# A minibinder against a DUF2513 domain-containing protein

The target is a DUF2513 domain-containing protein with the sequence: MELKPDLVRETLLAIEKTGFREKLNFKDLYDRLEESKHYDPDDVAYTLKKLIEGGLVFGSASDNLGYIAEELTFEGHEFLNNIRENSVWESTRNVISTVGGASLKVFGDVAKYFVKSKLREYGVITN

The site lies near its C-terminus, where helices and a connecting loop present valines and aromatic rings bordered by polar and charged groups. All structures here are computed, and the binding outcomes are judged from them rather than measured.

The starting design is a 64-residue helical minibinder: SKMVKESIEAQRGLVKEYEENGEDPSELIRVLAAYLKTEGLEDEVEKLDGISEEAKERLKKLLQ

Folding the sequences together gives this model.
Amino acid sequence: MELKPDLVRETLLAIEKTGFREKLNFKDLYDRLEESKHYDPDDVAYTLKKLIEGGLVFGSASDNLGYIAEELTFEGHEFLNNIRENSVWESTRNVISTVGGASLKVFGDVAKYFVKSKLREYGVITN
Amino acid sequence: SKMVKESIEAQRGLVKEYEENGEDPSELIRVLAAYLKTEGLEDEVEKLDGISEEAKERLKKLLQ
Repeated sequence: MELKPDLVRETLLAIEKTGFREKLNFKDLYDRLEESKHYDPDDVAYTLKKLIEGGLVFGSASDNLGYIAEELTFEGHEFLNNIRENSVWESTRNVISTVGGASLKVFGDVAKYFVKSKLREYGVITN
Repeated sequence: SKMVKESIEAQRGLVKEYEENGEDPSELIRVLAAYLKTEGLEDEVEKLDGISEEAKERLKKLLQ
């Protein structure tokens, strides 16, 4: 099973919108994602599991504790912020979607590179 | 197109950064190969300045 870039971004966005002291069980997360389009439940569960394992989301993804999303980690906020802007997102998605199952590391590094390229274009950084 | 040229440049730059930092570029090379194949730009491999000849050979092999 592979990470789908669109679902990674939408899952991070859905968790970011979590209210004060709110935790998203799997049904709540899935229902929130389904507001915009249909997703395979197995893809959602897998994505949440990998986001937790990758350190982007606080939560649990096991048979004993269930699938629960609590909040974005510091790294999760940084990851999401890099792909929030449409031009960076479109460029990153265009690259990552050509290969099945790119890792979160490569996904994040490609996004960071496009962020740096945009900052150079505007003269914010010089390297 | 402009987006395609920028995307190839970004991926070339990232492969170069991994090589300079001693990181394994294998996944990035697979991503770049898939991108070039999808865009029909397999011939662009020879124009990728700044990455190692090993990286270019791996790209060519993936594009066969």

On the binder's first helix, Ala10 and Leu14 rest against the target around Tyr113, Glu17 pairs with target Lys116, and Tyr18 hydrogen-bonds to target Asp109. Its second helix runs from Glu27, beside target Ser103, to Tyr35 and Thr38, beside target Thr98. Every substitution is in the binder, and residues numbered 90 or above belong to the target.

## The two contact helices

Summed up briefly, the prediction for Y18D with A34F is much worse. Tyr18 lies against target Asp109, where an aspartate would bring like charges together. Ala34 fits against target Thr98 and Val99, where a phenyl ring may lack room. The mutant cannot be placed reliably on the target, so both explanations are inferences.

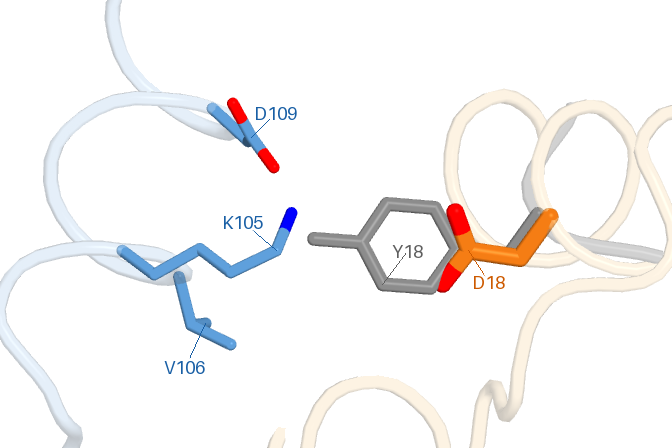
Y18D overlaid on the earlier pose near target Lys105, Val106 and Asp109, with the old side chain gray, the new one orange and target residues blue. Each close-up shows one of several predicted models, with close polar atoms joined by dashes; a bond that most other predictions lack is treated as absent in the text.

In this model, E6L, E27S and E39Q appear to leave the binder far worse at binding, with no dependable pose. Glu6 and Glu39 only graze the target, whereas Glu27 hydrogen-bonds to both the backbone and side chain of Ser103 and touches Val106. Serine may be too short to do the same.

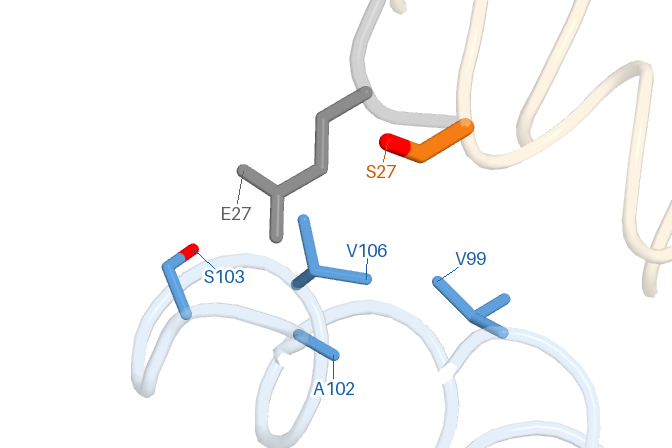
E27S beside target Val99, Ala102, Ser103 and Val106.

Relative to the best design so far, M3E with E6K seems to leave predicted complex formation about the same. Lys6 gains a salt bridge to target Glu121, and Val31 reaches Val95. Meanwhile, position 3 gives up its faint contact with Ser91 and Asn94, and Tyr35 lets go of Asn94. The gains and losses may cancel, and the pair is not kept.

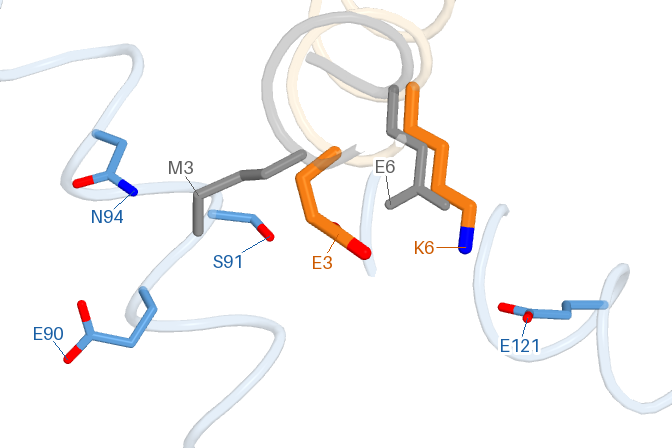
E6K and M3E with target Glu90, Ser91, Asn94 and Glu121.

After L28V and L32F, the predicted affinity is essentially unchanged. Valine still meets target Val106, and neither side chain at position 32 makes a lasting contact. Tyr35 trades Asn94 for a backbone hydrogen bond with Thr98, and Glu17 slips off Tyr113. Position 28 apparently tolerates a smaller aliphatic group, but the starting design stays.

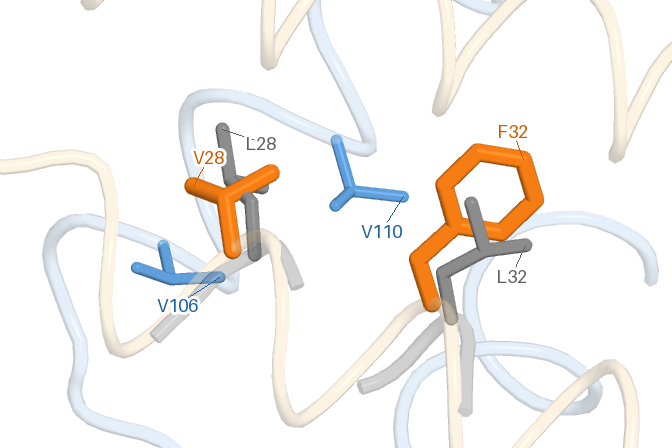
L28V and L32F with target Val106 and Val110.

## Around target Val95 and Tyr113

If G22N and Y35V are made, the binder is expected to bind far worse. Gly22, in the binder's loop, has no stable target contact, but Tyr35 covers Asn94, Val95 and Thr98 and hydrogen-bonds to Asn94. No trustworthy complex emerges. Valine may cover too little surface, or the loop may need glycine's flexibility.

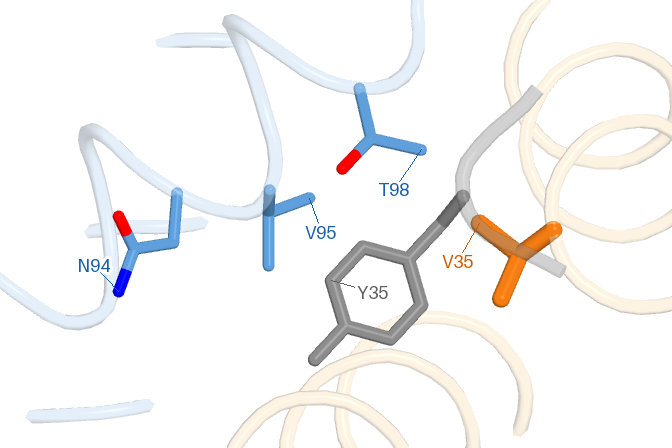
Y35V beside target Asn94, Val95 and Thr98.

In the mutant with E17G and Y35T, predicted binding is greatly diminished. Thr35 hydrogen-bonds to target Thr98 but loses the ring's packing, and Ala34 parts from Thr98. Gly17 abandons Tyr113 and Lys116 and may also loosen the first helix. Either substitution could be responsible.

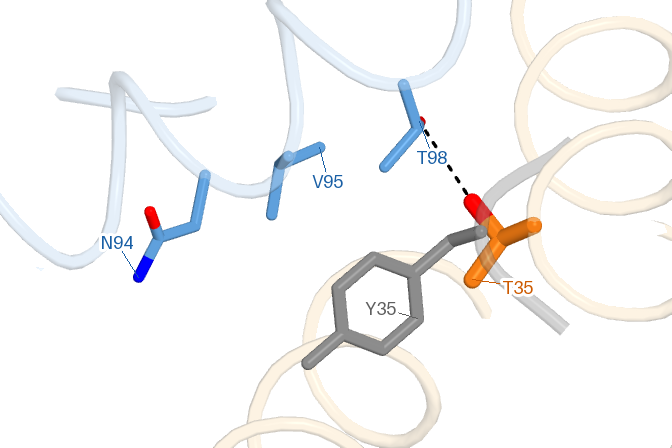
Y35T beside target Asn94, Val95 and Thr98.

For L14F, Y18I and Y35F together, the computed verdict is much worse, and the binder's placement becomes uncertain. Leu14 nestles among target Asp109, Val110 and Tyr113, where a rigid ring may not fit. Both tyrosine substitutions remove hydroxyls, one beside Asp109 and one beside Asn94, and this mutant cannot separate the three effects.

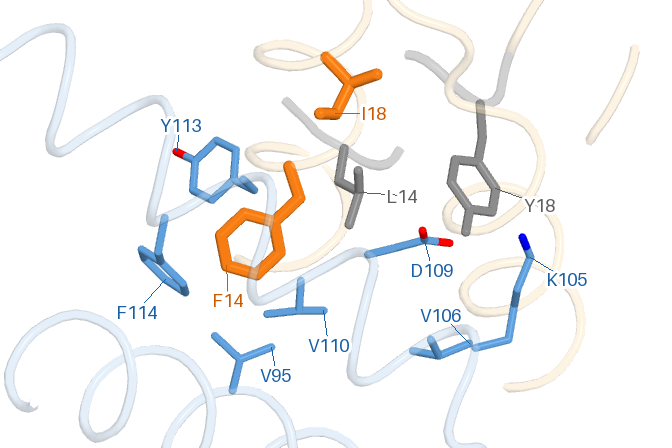
L14F and Y18I with target Val95, Lys105, Val106, Asp109, Val110, Tyr113 and Phe114.

As modelled, A10P with L14R makes a far poorer binder, without a credible bound arrangement. Ala10 sits against target Tyr113 and Phe114, and proline there would break the helix's backbone hydrogen bonding. Arginine at position 14 would push a charge toward Val110, which nearby Asp109 may not offset.

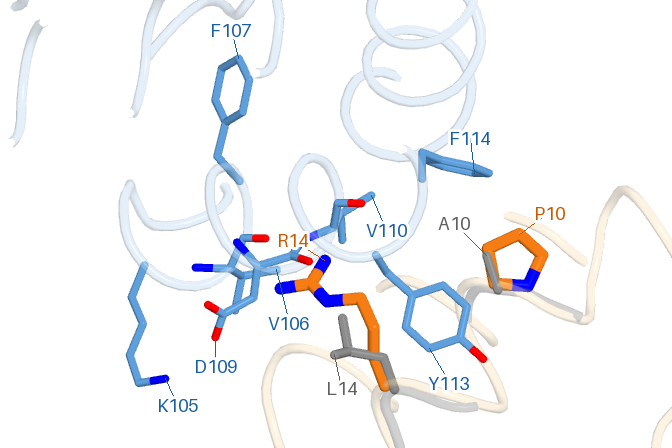
L14R and A10P overlaid on the earlier pose, with target Lys105, Val106, Phe107, Asp109, Val110, Tyr113 and Phe114.

## The target's Ser103 loop and the rim

Against the best design so far, E6H, Y18N and V31L seem to strongly disfavor the modelled complex, leaving its geometry unresolved. Glu6 only brushes target Phe114, so the other positions are likelier causes. Asparagine lacks tyrosine's reach toward Asp109, and leucine may crowd the spot where Val31 meets Val99.

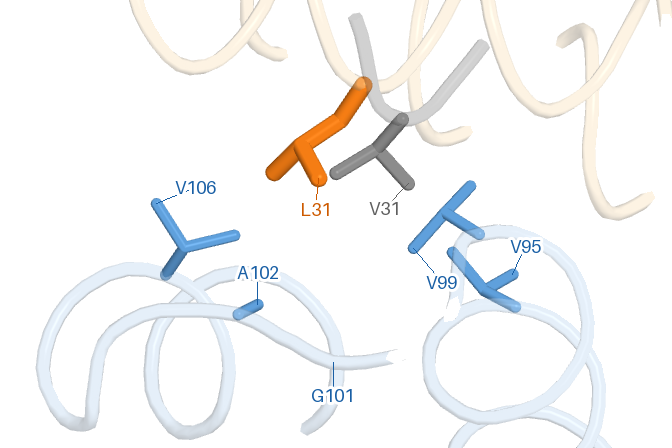
V31L with target Val95, Val99, Gly101, Ala102 and Val106.

After E23L and E27A, the computed affinity is much lower, and no pose is convincing. The new side chains can reproduce neither Glu23's salt bridge to target Lys105 nor Glu27's hydrogen bonds to Ser103. This polar edge appears to need polar partners.

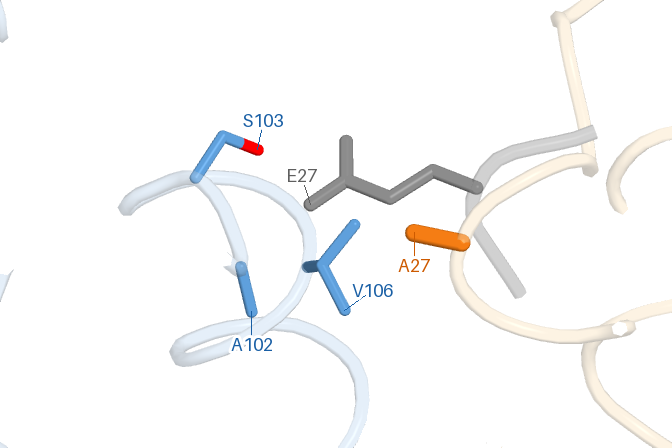
E27A beside target Ala102, Ser103 and Val106.

If L14F, E17L and E27D are made, binding is predicted to be far weaker, with the binder's position in doubt. Aspartate keeps Glu27's charge but may fall short of target Ser103. Leu17 cannot pair with Lys116, however, and Phe14 again adds bulk near Val110, so the cause remains open.

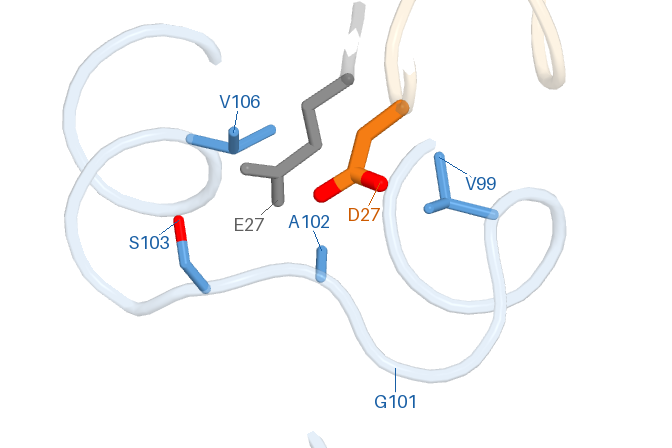
E27D with target Val99, Gly101, Ala102, Ser103 and Val106.

The mutant with M3L and E23P shows diminished binding in the prediction. Leu3 settles against target Ser91 and Asn94 more fully than methionine does, but Pro23 forfeits the Lys105 salt bridge, and Glu17 leaves Tyr113. The added packing at the rim apparently fails to repay these losses, and the starting design remains the best so far.

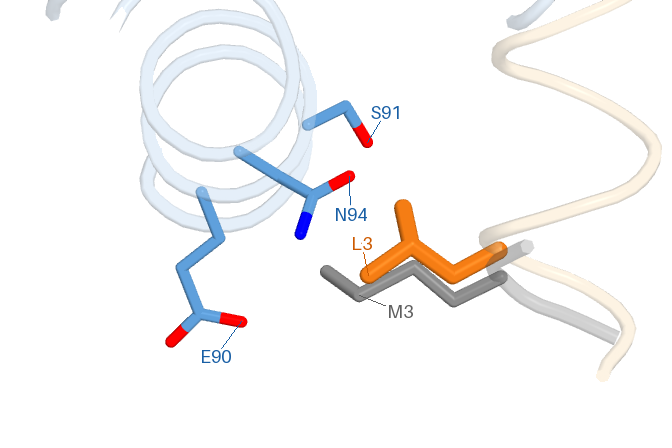
M3L beside target Glu90, Ser91 and Asn94.

## The flanks at target Thr98 and Tyr113

In a word, the prediction for E17D with A34S is better. Asp17 loses the salt bridge to target Lys116 and only skims Tyr113. Ser34 keeps alanine's contact with Thr98 but not with Val99, and Tyr35 loses its hydrogen bond to Asn94. These contacts do not explain the gain. Both substitutions are carried forward.

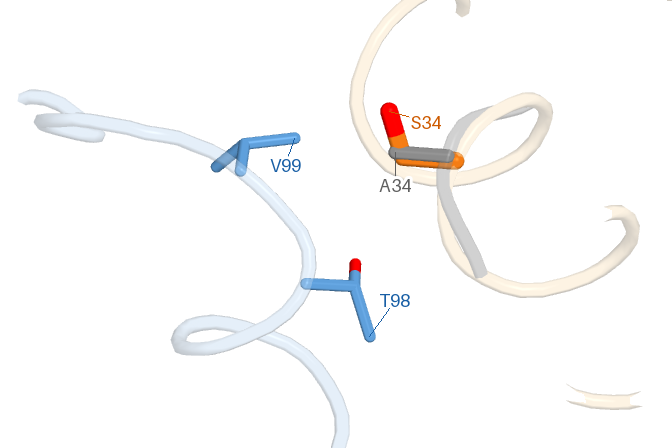
A34S beside target Thr98 and Val99.

In this model, adding G13E and Y35F appears to improve binding. Where glycine hardly reaches target Tyr113, Glu13 lies against it and forms a salt bridge with Arg120; it may also steady the helix. Phe35 preserves the packing with Asn94 and Val95, and its backbone hydrogen-bonds to Thr98. Asp17 now hydrogen-bonds to Tyr113, and Ser34 to Thr98. Both substitutions are kept, although their separate contributions are unknown.

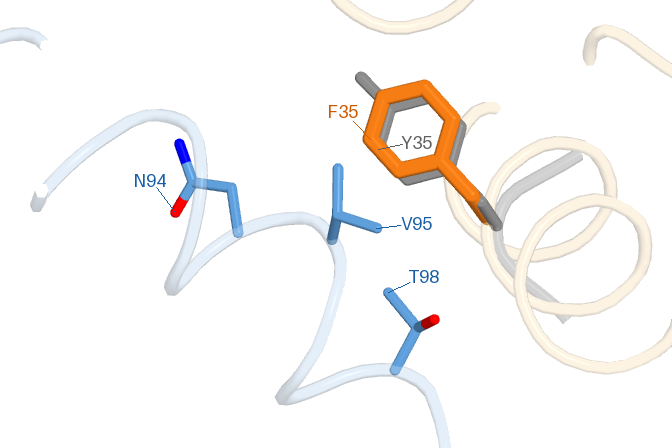
Y35F beside target Asn94, Val95 and Thr98.

Relative to this new best design, M3F, E13Q and L28F are predicted to disfavor complex formation sharply. Gln13 stays against target Tyr113 but loses the Arg120 salt bridge. Phe3 meets Asn94, and Phe28 reaches Val110 as well as Val106. Yet Ser7 leaves Phe114, and Tyr113 loses Leu14's packing and Asp17's hydrogen bond. Lost charge or added bulk may unseat the first helix.

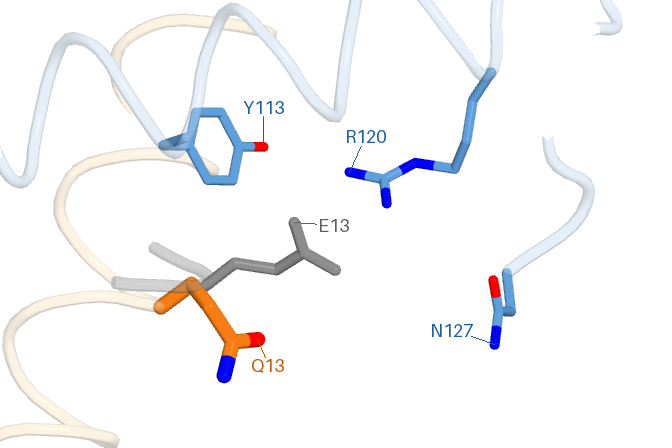
E13Q with target Tyr113, Arg120 and Asn127.

After the reversions E13G and S34A, the expected affinity is much lower. Ala34 regains target Val99 and Phe35 leans on Thr98, but the serine's hydrogen bonds to Thr98 vanish. So do the Arg120 salt bridge, Asp17's bond to Tyr113 and Ser7's contact with Phe114. At least one of Glu13 and Ser34 therefore seems important here.

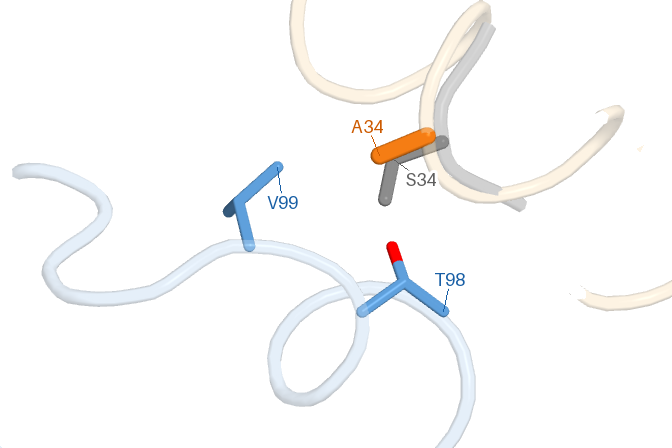
S34A beside target Thr98 and Val99.

## From target Val106 to the ends of the site

If A10E, L28Y and S34T are made, the binder is expected to bind far worse, and it finds no reliable orientation. Glu10 would place a charge against target Phe114, Tyr28 a large ring against Val106, and Thr34 an extra methyl group against Thr98. Each could overfill a close contact.

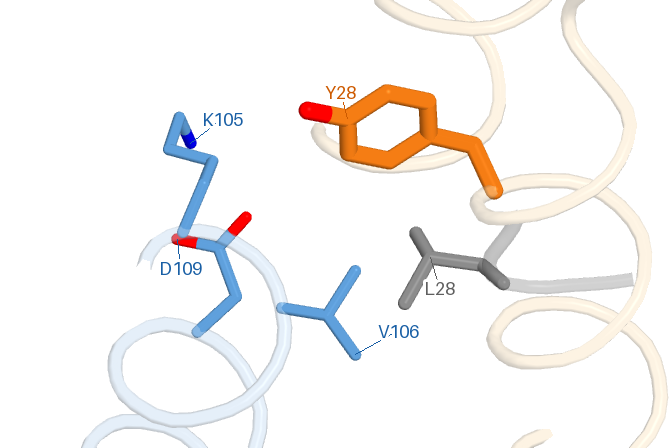
L28Y with target Lys105, Val106 and Asp109.

In the mutant carrying E13L and E27Q, modelled binding is severely diminished and the pose is uncertain. Leucine cannot replace Glu13's salt bridge to target Arg120. Glutamine matches Glu27's length, but its neutral amide may accept hydrogen bonds from Ser103 less well.

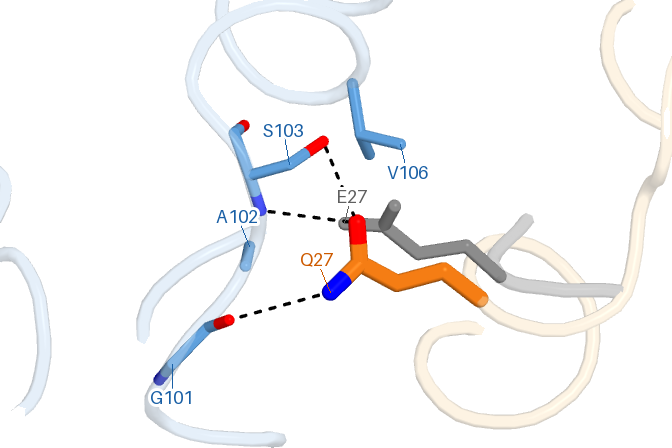
E27Q with target Gly101, Ala102, Ser103 and Val106.

For M3E, E6K and T38K, the one-word prediction is better, and all three are kept. Lys6 turns a like-charge encounter with target Glu121 into a salt bridge, and Val31 gains Val95. Glu3 has no lasting contact, while Lys38 only grazes Asn94 and Thr98, where threonine rests on Thr98. Ser34 loses hydrogen bonding to Thr98, and Phe35 leaves Asn94. Charge reversal is a plausible cause, but M3E with E6K is neutral in the starting design, so the gain may depend on T38K or on the substitutions adopted in between.

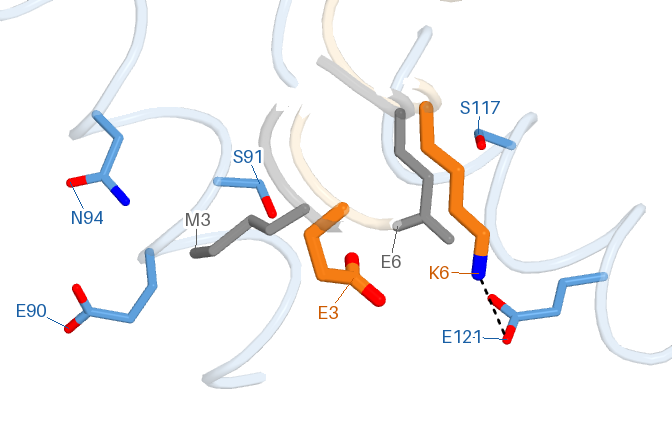
E6K and M3E with target Glu90, Ser91, Asn94, Ser117 and Glu121.

## The interface as a whole

The best design overall carries M3E, E6K, G13E, E17D, A34S, Y35F and T38K. It has a confidently modelled interface and is predicted to bind far better than the start.

Its sequence is: SKEVKKSIEAQRELVKDYEENGEDPSELIRVLASFLKKEGLEDEVEKLDGISEEAKERLKKLLQ

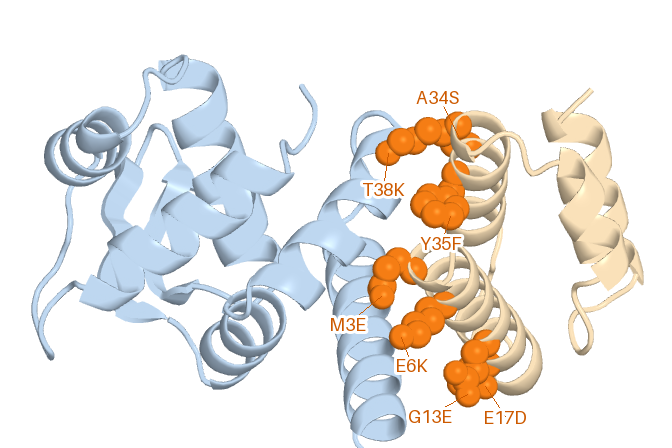
The final complex, with the target pale blue, the binder pale orange and side chains that differ from the start as orange spheres.

The predictions favor a compact nonpolar center on the binder: Ala10 against target Tyr113 and Phe114, Leu14 against Val110 and Tyr113, leucine or valine at position 28 against Val106, and Val31 against Val95 and Val99. Binder position 35 appears to need an aromatic ring over Val95, though not a hydroxyl.

Around that center, they favor matched polar groups: binder Glu27 at target Ser103, Tyr18 at Asp109, Glu23 at Lys105, and Glu13 at Lys116 and Arg120. Asp17 beside Tyr113, Ser34 beside Thr98 and Lys6 opposite Glu121 also belong to the favored combination.

They disfavor mutants that replace Glu27 or Tyr18, remove the ring at position 35, strip the charge from Glu13 or Glu23, or put proline or bulkier groups into the closely packed center. Because the substitutions come in groups, these preferences are better supported in combination than at any single position.